# Antibody Fv variants against a small ubiquitin-like modifier

The target was the small ubiquitin-like modifier from Monodopsidaceae: MKKTNPLYHSSSSTLANQARTMATVKTDTTATEPKSESITLRVKDQTGEETMFKVKKTTKMEKVFASYAGRKGVNVDSLRFLLDGQRIEKHQTSAELELEDEDQIDVMLEQLGGC

The starting Fv, numbered sequentially along each chain, was: VH: DVQLQESGPSLVKPSQTLSLTCSVTGDSITRGEWSWIRKFPGNRLEYMGFVDYGGRTYYNPSLKSRISITRDTSKNQYYLDLNSVTTEDTATYYCANDNTGYWGQGTLVTVSA VL: DIVLTQSPATLSVTPGNSVSLSCRASQSVRMALHWYQQKSHESPRLLIKYATQSVSGIPSRFSGSGSGTDFTLSINSVETEDFGMYFCQQSKRRPPTFGGGTKLEIK

Predicted structure:
């Protein structure tokens, strides 16, 4: 469903209280590099606030989704995640999505409540 | 209804700083990503950079030491400063919102001795 | 930088006929490809976002297709107000880059 209309993203929020922290998705790469094994993803919400996640190319997006939802204290089913305006499915991996270092994922509330 | 309007001088001498203002109405510049884009003679477009909701900036590496983008949230305006201009900086300059795809009408700036 | 190559440079069409404009990227931009229209003395207007997504207020005769490196803007039954310049833009990699444009003119 391609109902992501840019005209309606900015519903309200102020940016004054943004906290920028990097969350590490549960992967084997907690300590360091090699850079070729992990990439950093930028998950950007409707206010423009970014949360960073380190993933490997074999990482399934459900891990990123769950980690994000946990940090925000919300139910992961209340969120949808988009890459290039297209909904990401939880079973897809970083490699399948052709994700690269510093790529942006958009997160927003599910359009219809209760779904 | 979001509107963006560029303003500033239409003529700048080489080696000077080109300074432009984008005035935004109908939305707050504290939301989203606010950019400067220029169109050279011959229709080539170049993305120059942005200032975002939190005041962070990005600058095209081709301009990095010469460009500055700032904002004044109380006036709902953001600004372009391009230092040390040459005749190759002659272009129509646009401000735009990257999230909505709305652009201002553009202002032609000629760099000439 | 990702280079976007648009073809043809100029496309002449009789109103009522349909056309397709091409944009090719030097490397994959996935679906992060957008189409703009710019008529003389006007600001650019977003027509299609993310390769295929409609934009509110844009006539349905405009549609986009493609992914990766090969993209098409289609205009079904061209109208006289459609003549002007068309640009593609990618947003996958900073800096965002634009194609050189296709001029759509009356035949």
């Amino acid at each position: 469903m391609k109902k992501t209309n840019p005209l309606y993203h900015s519903s309200s929020s102020t940016l004054a209280n943004q906290a920028r922290t990097m969350a590490t998705v549960k992967t084997d790469t907690t300590a360091t590099e090699p850079k070729s094994e992990s990439i950093t993803l930028r998950v950007k919400d409707q206010t423009g606030e970014e949360t960073m996640f380190k993933v490997k190319k074999t990482t399934k997006m459900e891990k990123v989704f769950a980690s994000y939802a946990g940090r925000k204290g919300v139910n992961v089913d209340s969120l949808r995640f988009l890459l290039d305006g297209q909904r990401i499915e939880k079973h897809q991996t970083s490699a399948e999505l052709e994700l690269e270092d510093e790529d942006q994922i958009d997160v927003m509330l599910e359009q219809l409540g209760g779904c | 209804d979001v509107q963006l309007q560029e303003s500033g001088p239409s003529l700048v001498k080489p080696s000077q700083t080109l300074s432009l203002t984008c005035s935004v109405t109908g939305d707050s510049i504290t939301r989203g990503e606010w950019s400067w884009i220029r169109k050279f003679p011959g229709n080539r477009l170049e993305y120059m950079g942005f200032v975002d909701y939190g005041g962070r900036t990005y600058y095209n590496p081709s301009l990095k030491s010469r460009i500055s983008i700032t904002r004044d949230t109380s006036k709902n305006q953001y600004y372009l400063d391009l230092n040390s201009v040459t005749t190759e900086d002659t272009a129509t300059y646009y401000c735009a919102n990257d999230n909505t795809g709305y652009w201002g009408q553009g202002t032609l700036v000629t760099v000439s001795a | 930088d990702i280079v976007l190559t648009q073809s043809p440079a100029t496309l002449s069409v009789t109103p009522g006929n349909s056309v397709s404009l091409s944009c090719r990227a030097s490397q994959s931009v996935r679906m992060a490809l957008h189409w703009y229209q710019q008529k003389s003395h006007e600001s650019p207007r977003l027509l299609i976002k993310y390769a295929t997504q409609s934009v509110s207020g844009i006539p349905s005769r405009f549609s986009g297709s493609g992914s990766g490196t090969d993209f098409t803007l289609s205009i079904n039954s061209v109208e006289t107000e459609d003549f002007g310049m068309y640009f593609c833009q990618q947003s996958k990699r900073r800096p965002p880059t634009f194609g050189g444009g296709t001029k759509l003119e009356i035949k």

All structures and binding outcomes here came from computation, not experiment.

## The VL loops and the VH contact near target Lys44

The first variant combined VL p.Arg30Leu, p.Lys49Arg and p.Arg93Ser, which, from what the model said, likely diminished binding greatly. VL Arg30 had formed salt bridges with target Asp84 and Asp103, hydrogen-bonded to the Glu98 backbone and lain against Leu83. VL Arg93 had paired with target Glu100, while framework Lys49 had no steady contact. The variant could not be placed reliably on the target. Removing two positive charges from an acidic patch was a plausible cause, though no substitution was isolated.

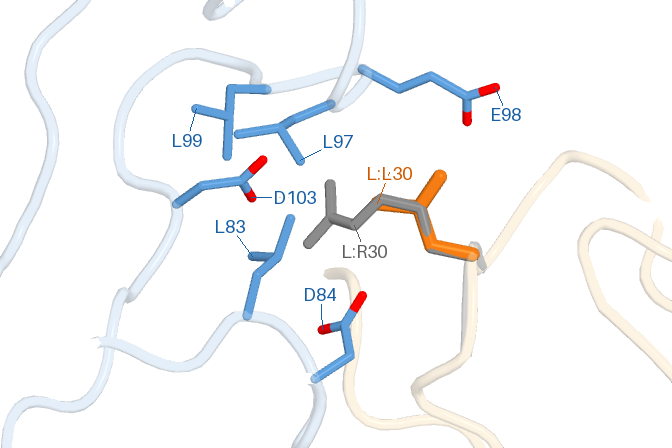
VL p.Arg30Leu overlaid on the earlier pose near target Asp84, Glu98 and Asp103, with the old side chain gray, the new one orange and target residues blue. In every panel, a dashed line is a polar contact in that particular model; the text counts only contacts that most of the models share.

VH p.Glu33Lys and p.Asp52Asn, together with VL p.Val29Ile, appeared detrimental to predicted binding. VH Glu33 had made a salt bridge with target Lys44, and lysine put a like charge there instead, making it the main suspect. VH Asn52 newly brushed target Thr47 and Gly48, and VL Ile29 grazed target Asp84 as valine had. The pose shifted, and VL Ser28 lost its hydrogen bond to target Glu98.

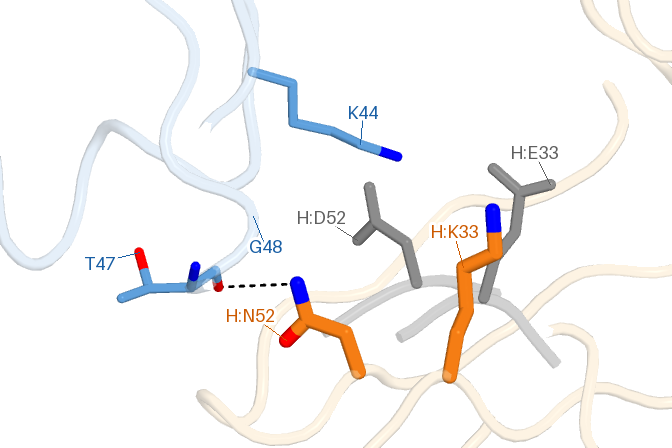
VH p.Glu33Lys and p.Asp52Asn with target Lys44, Thr47 and Gly48.

As a result of VH p.Arg31Gly, predicted affinity was neither gained nor lost to any clear degree. The pose moved, but neither residue at this CDR-H1 position held a steady target contact, so the arginine seemed dispensable. The starting Fv remained the working design.

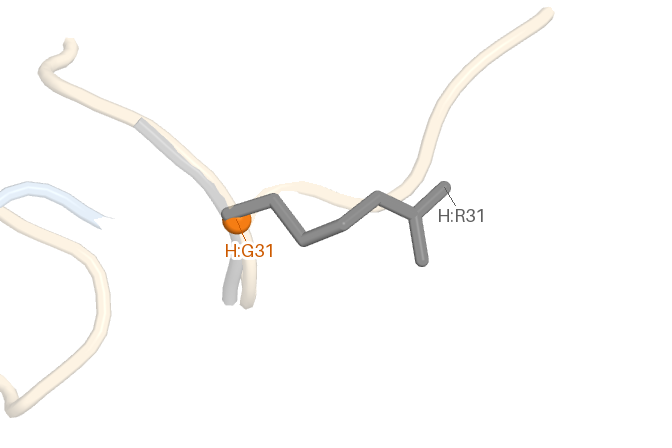
VH p.Arg31Gly, with the old binder overlaid on the new pose and no target residue close enough to draw.

VH p.Asn99Asp with VL p.Val55Ala and p.Lys92Arg produced tighter modelled binding than the working design, and all three were carried forward. In CDR-L3, Lys92 had paired with target Glu100. In the shifted pose, Arg92 bridged to target Asp103 and hydrogen-bonded to the Glu98 backbone. Arginine's broad guanidinium group can serve several oxygens at once, which may have helped. The other two positions had no steady contacts before or after, but their contributions could not be excluded.

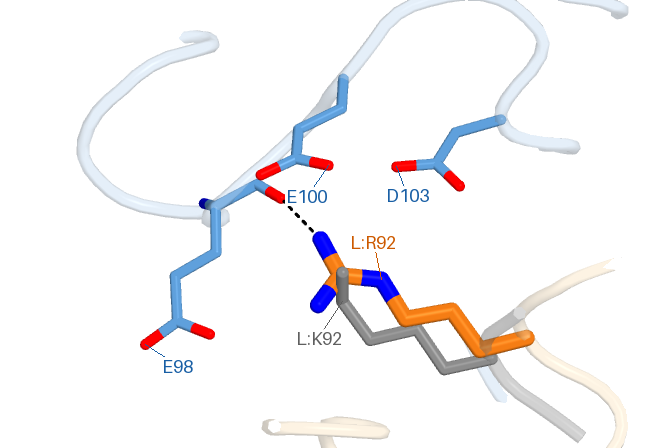
VL p.Lys92Arg with target Glu98, Glu100 and Asp103.

## CDR-L2 and CDR-H2

According to the model, VL p.Tyr50Gln likely weakened binding sharply. The CDR-L2 tyrosine had rested on target Asp84 and Gly85, whereas glutamine kept only Asp84 and the Fv adopted a different pose. Glycine leaves the backbone exposed, and a flat aromatic ring probably covered that loop better than a flexible amide could.

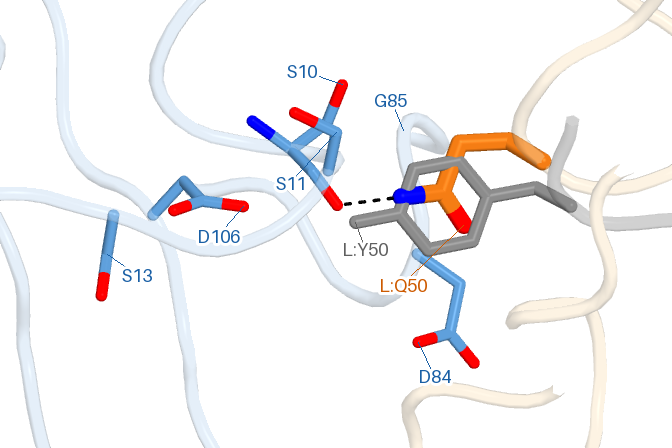
VL p.Tyr50Gln with target residues including Asp84, Gly85 and Asp106.

The pair VH p.Phe50Asp and p.Arg56Thr appeared harmful to computed binding. By this stage VH Arg56 only grazed target Glu50, and threonine lost even that. Neither residue at VH position 50 touched the target steadily, and VL Ala32 gained contact with target Asp84 as the pose shifted. These small changes explained little, although replacing a hydrophobic ring with a charge may have disturbed the Fv's own packing.

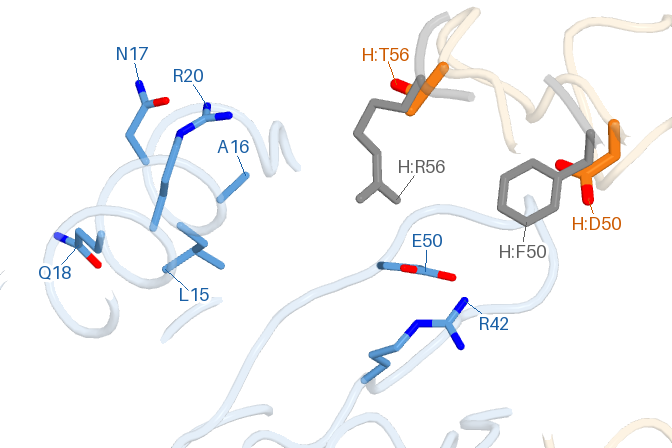
VH p.Arg56Thr and p.Phe50Asp with target residues including Arg20, Arg42 and Glu50.

With VH p.Phe50Leu alone, predicted affinity stayed about level, and the substitution was not kept. The pose shifted, but leucine, like phenylalanine, had no lasting target contact. A ring was evidently unnecessary here when another hydrophobic side chain replaced it.

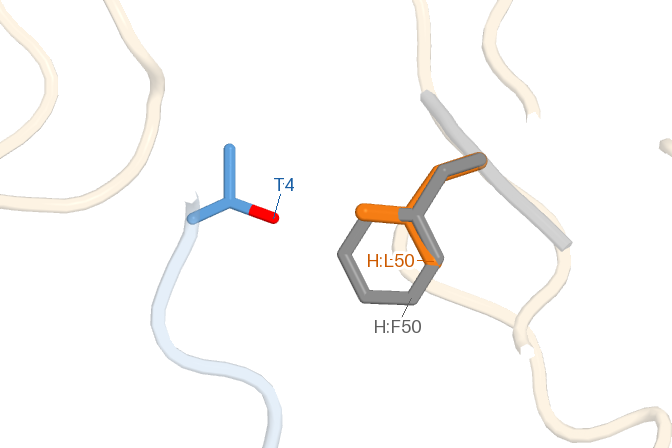
VH p.Phe50Leu near target Thr4, with the old binder overlaid on the new pose.

Compared with the working design, VH p.Gly55Asp plus VL p.Tyr50Ser produced far looser modelled binding. VL Ser50 traded the ring's packing on target Asp84 and Gly85 for a hydrogen bond to the Asp84 backbone. New contacts from VL Met31 to target Gln86 and VL Ala32 to target Asp84 did not compensate. VH position 55 made no steady contact in either form, so the missing ring was the likelier cause, though losing a loop glycine could also have mattered.

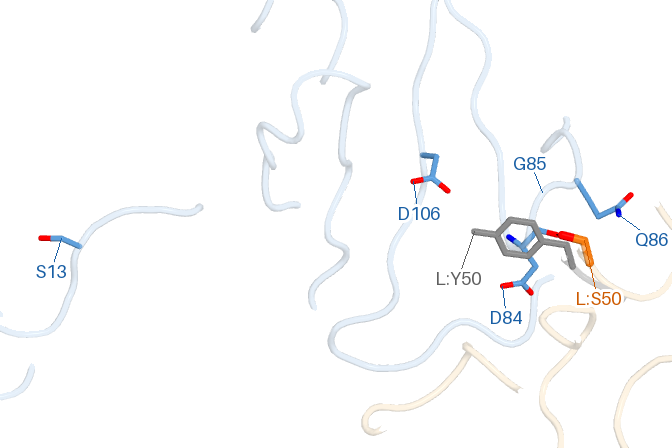
VL p.Tyr50Ser with target residues including Asp84, Gly85 and Gln86.

## CDR-L1 and the surrounding loops

The model indicated that VH p.Gly32Leu and p.Arg56Ile with VL p.Arg30Ile likely reduced binding severely. No dependable pose emerged. VH Gly32 and Arg56 had merely brushed target Thr47 and Glu50, respectively, whereas VL Arg30 had held salt bridges to target Asp84 and Asp103. As in the first variant, a hydrophobic replacement could not supply those bonds, but again other substitutions shared the possible blame.

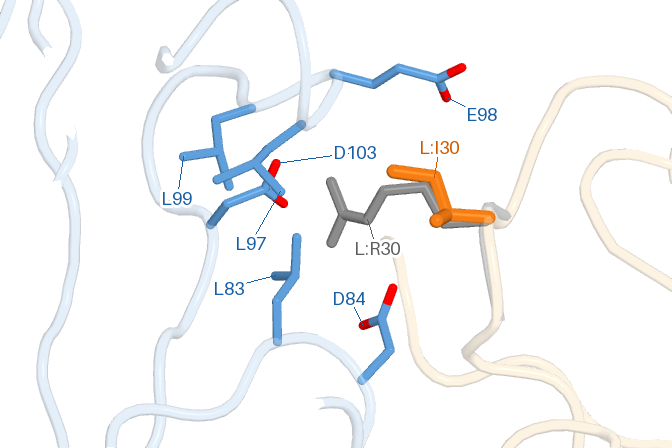
VL p.Arg30Ile overlaid on the earlier pose near target Leu83, Asp84, Glu98 and Asp103.

VH p.Gly54Asp with VL p.Tyr50Asn appeared unfavorable for predicted binding. In a shifted pose, VL Asn50 still touched both target Asp84 and Gly85, and VH position 54 stayed without a steady contact. Keeping both partners may explain why the loss was milder than with glutamine or serine. The smaller side chain presumably covered less surface than tyrosine, though the VH substitution might also have contributed.

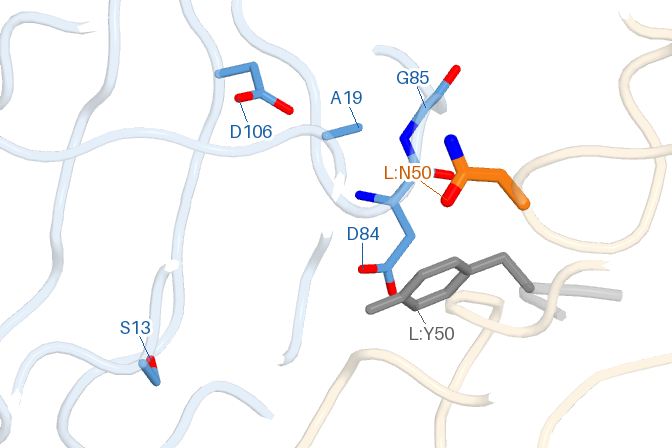
VL p.Tyr50Asn with target residues including Asp84, Gly85 and Asp106.

As a result of VH p.Tyr53Asp, computed affinity was lost, though less than in the worst variants. This CDR-H2 tyrosine had packed against target Gly48 and Glu49, while aspartate reached only Gly48 in a shifted pose. Less surface and a negative charge near target Glu49 could both have counted against it.

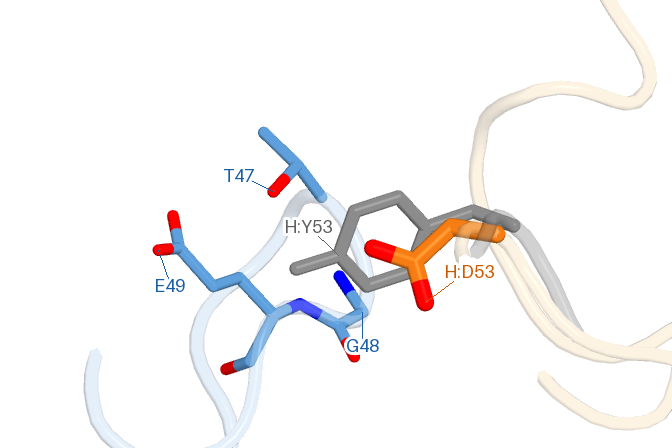
VH p.Tyr53Asp with target Thr47, Gly48 and Glu49, with the old binder overlaid on the new pose.

VL p.Pro95Met produced tighter predicted binding and joined the working design. Neither residue made a steady target contact, so direct contacts did not explain the gain. The pose did shift, and removing proline's backbone constraint may have let CDR-L3 present its neighboring arginines differently.

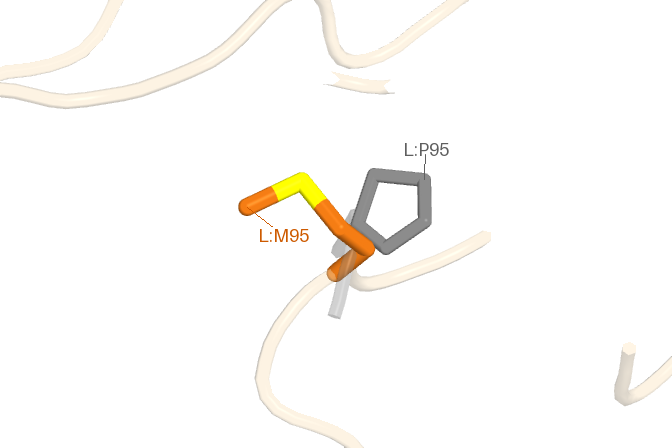
VL p.Pro95Met, with no target residue close enough to draw.

From what the model said, VL p.Arg30Asp likely diminished binding drastically. The arginine had packed on target Leu83, Asp84 and Glu98, bridged to Asp84 and Asp103, and bonded to the Glu98 backbone. With aspartate, no convincing pose was found, as might be expected for a carboxylate facing so many others. This variant isolated the position, and together with the leucine and isoleucine variants it pointed to a need for a long, positive side chain.

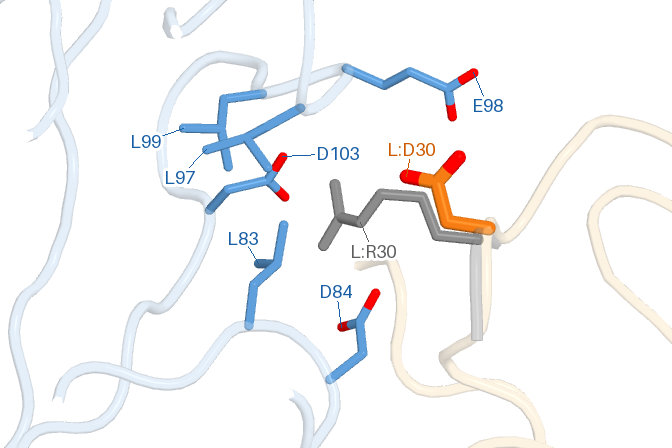
VL p.Arg30Asp overlaid on the earlier pose near target Asp84, Glu98 and Asp103.

## CDR-L3 and the VH loops near target Thr47 to Glu50

VL p.Ser91Ala appeared inconsequential for predicted binding and was not retained. Serine had only skimmed target Lys2, and alanine had no steady partner. As the pose moved, VH Tyr58 gained a hydrogen bond to target Arg20, while VL Arg94 came near that same positive residue. Those effects may have offset each other.

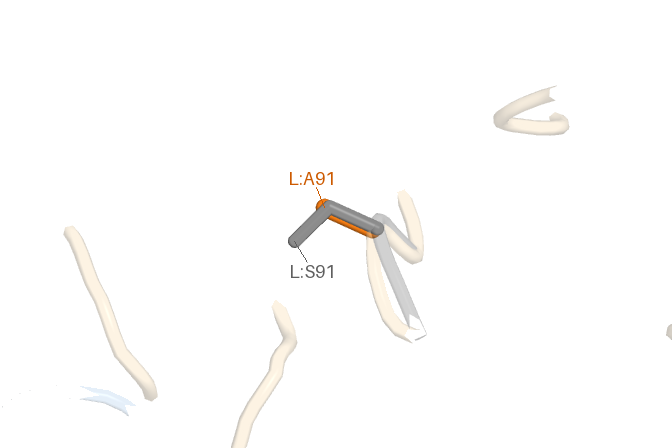
VL p.Ser91Ala, with the old binder overlaid on the new pose and no target residue close enough to draw.

With VH p.Arg31Val and VL p.Arg94Leu, much of the modelled affinity was lost. VL Arg94 had packed against target Arg42, despite their like charges, and formed a salt bridge with target Glu50. Leucine gave up both and met target Tyr8 in a shifted pose. VH position 31 went from grazing target Thr47 to grazing Gln46 as well. Since glycine had been tolerated there, the lost VL salt bridge was the more probable cause.

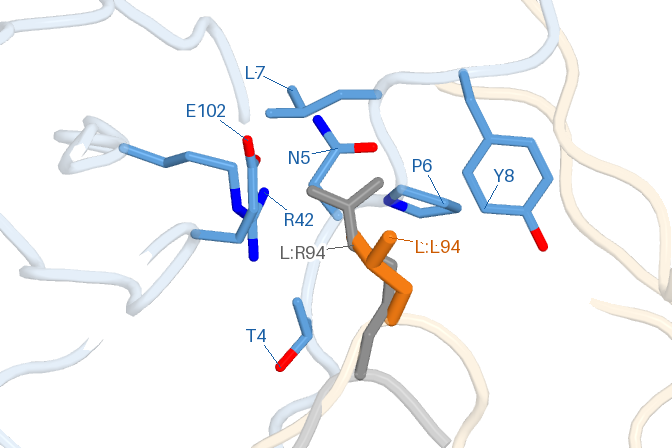
VL p.Arg94Leu with target residues including Tyr8 and Arg42.

VH p.Asp52Tyr with VL p.Val29Ile produced tighter computed binding than the working design, and both were carried forward. VH Asp52 had lacked a steady contact, and tyrosine only lightly touched target Gly48 and Glu50. VL position 29 still grazed target Asp84. The clearer changes were next door: as the pose adjusted, VH Tyr53 gained packing on target Thr47 and VL Ser28 regained its hydrogen bond to target Glu98. Either substitution might have helped seat the loops.

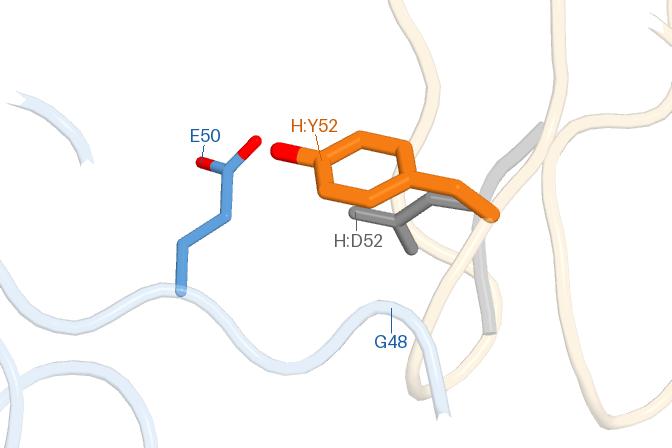
VH p.Asp52Tyr with target Gly48 and Glu50, with the old binder overlaid on the new pose.

By the model's account, VH p.Tyr52Ser likely had little effect on binding, and tyrosine stayed. Serine dropped the faint contacts with target Gly48 and Glu50, and the shifted pose lacked the bond from VL Ser28 to target Glu98. Neither the ring nor that bond therefore seemed essential. The preceding gain may have come from removing an aspartate near acidic target residues, or from VL Ile29.

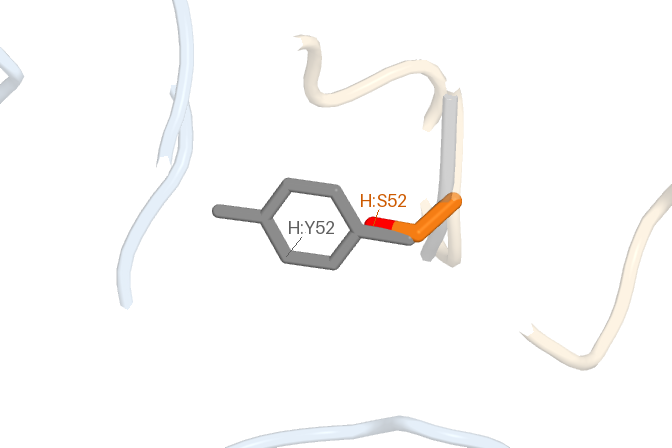
VH p.Tyr52Ser, with the old binder overlaid on the new pose and no target residue close enough to draw.

VH p.Tyr52Arg and p.Tyr53Phe with VL p.Arg92Lys appeared detrimental to predicted binding. VH Arg52 gained a salt bridge to target Glu50 and a hydrogen bond to the Gly48 backbone. VH Phe53 kept its packing on target Thr47, Gly48 and Glu49 but, lacking a hydroxyl, lost the hydrogen bond to Glu49. VL Lys92 kept salt bridges to target Glu100 and Asp103 but lost the Glu98 backbone bond, and VL Ser28 also released Glu98 as the pose shifted. The lost bonds may have outweighed the new ones, though no single substitution could be blamed.

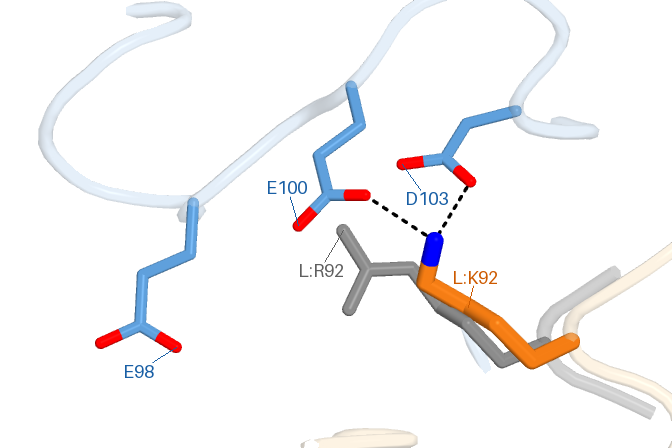
VL p.Arg92Lys with target Glu98, Glu100 and Asp103.

## The interface as a whole

The best design carried VH p.Asp52Tyr and p.Asn99Asp with VL p.Val29Ile, p.Val55Ala, p.Lys92Arg and p.Pro95Met. It had a confidently modelled interface and was predicted to bind far better than the starting Fv.

Its sequence was: VH: DVQLQESGPSLVKPSQTLSLTCSVTGDSITRGEWSWIRKFPGNRLEYMGFVYYGGRTYYNPSLKSRISITRDTSKNQYYLDLNSVTTEDTATYYCANDDTGYWGQGTLVTVSA VL: DIVLTQSPATLSVTPGNSVSLSCRASQSIRMALHWYQQKSHESPRLLIKYATQSASGIPSRFSGSGSGTDFTLSINSVETEDFGMYFCQQSRRRMPTFGGGTKLEIK

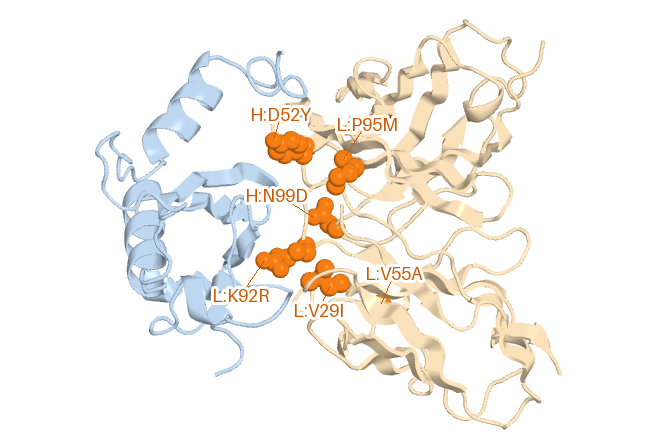
The whole final complex, with the target pale blue, the binder pale orange and side chains that differ from the start as orange spheres.

Above all, the predictions favored positive side chains facing the target's acidic patch of Asp84, Glu98, Glu100 and Asp103. VL Arg30 had the strongest support, joined by VL Arg92 and Arg93, which both bridged to target Glu100 and Asp103. VL Arg94 added a salt bridge to target Glu50. Target Lys44 called for the opposite charge, supplied in the final model by VH Glu33 and Asp99.

The predictions also favored tyrosines over the target's glycine-containing stretches: VL Tyr50 on Asp84 and Gly85, and VH Tyr53 on Thr47 to Glu49, with its hydroxyl available for hydrogen bonding. VH positions 31, 50 and 52 and VL position 91 each tolerated a replacement.

The changes to avoid, on these predictions, were acidic or hydrophobic residues at VL position 30, smaller polar residues in place of either key tyrosine and, less certainly, lysine at VH position 33 or leucine at VL position 94.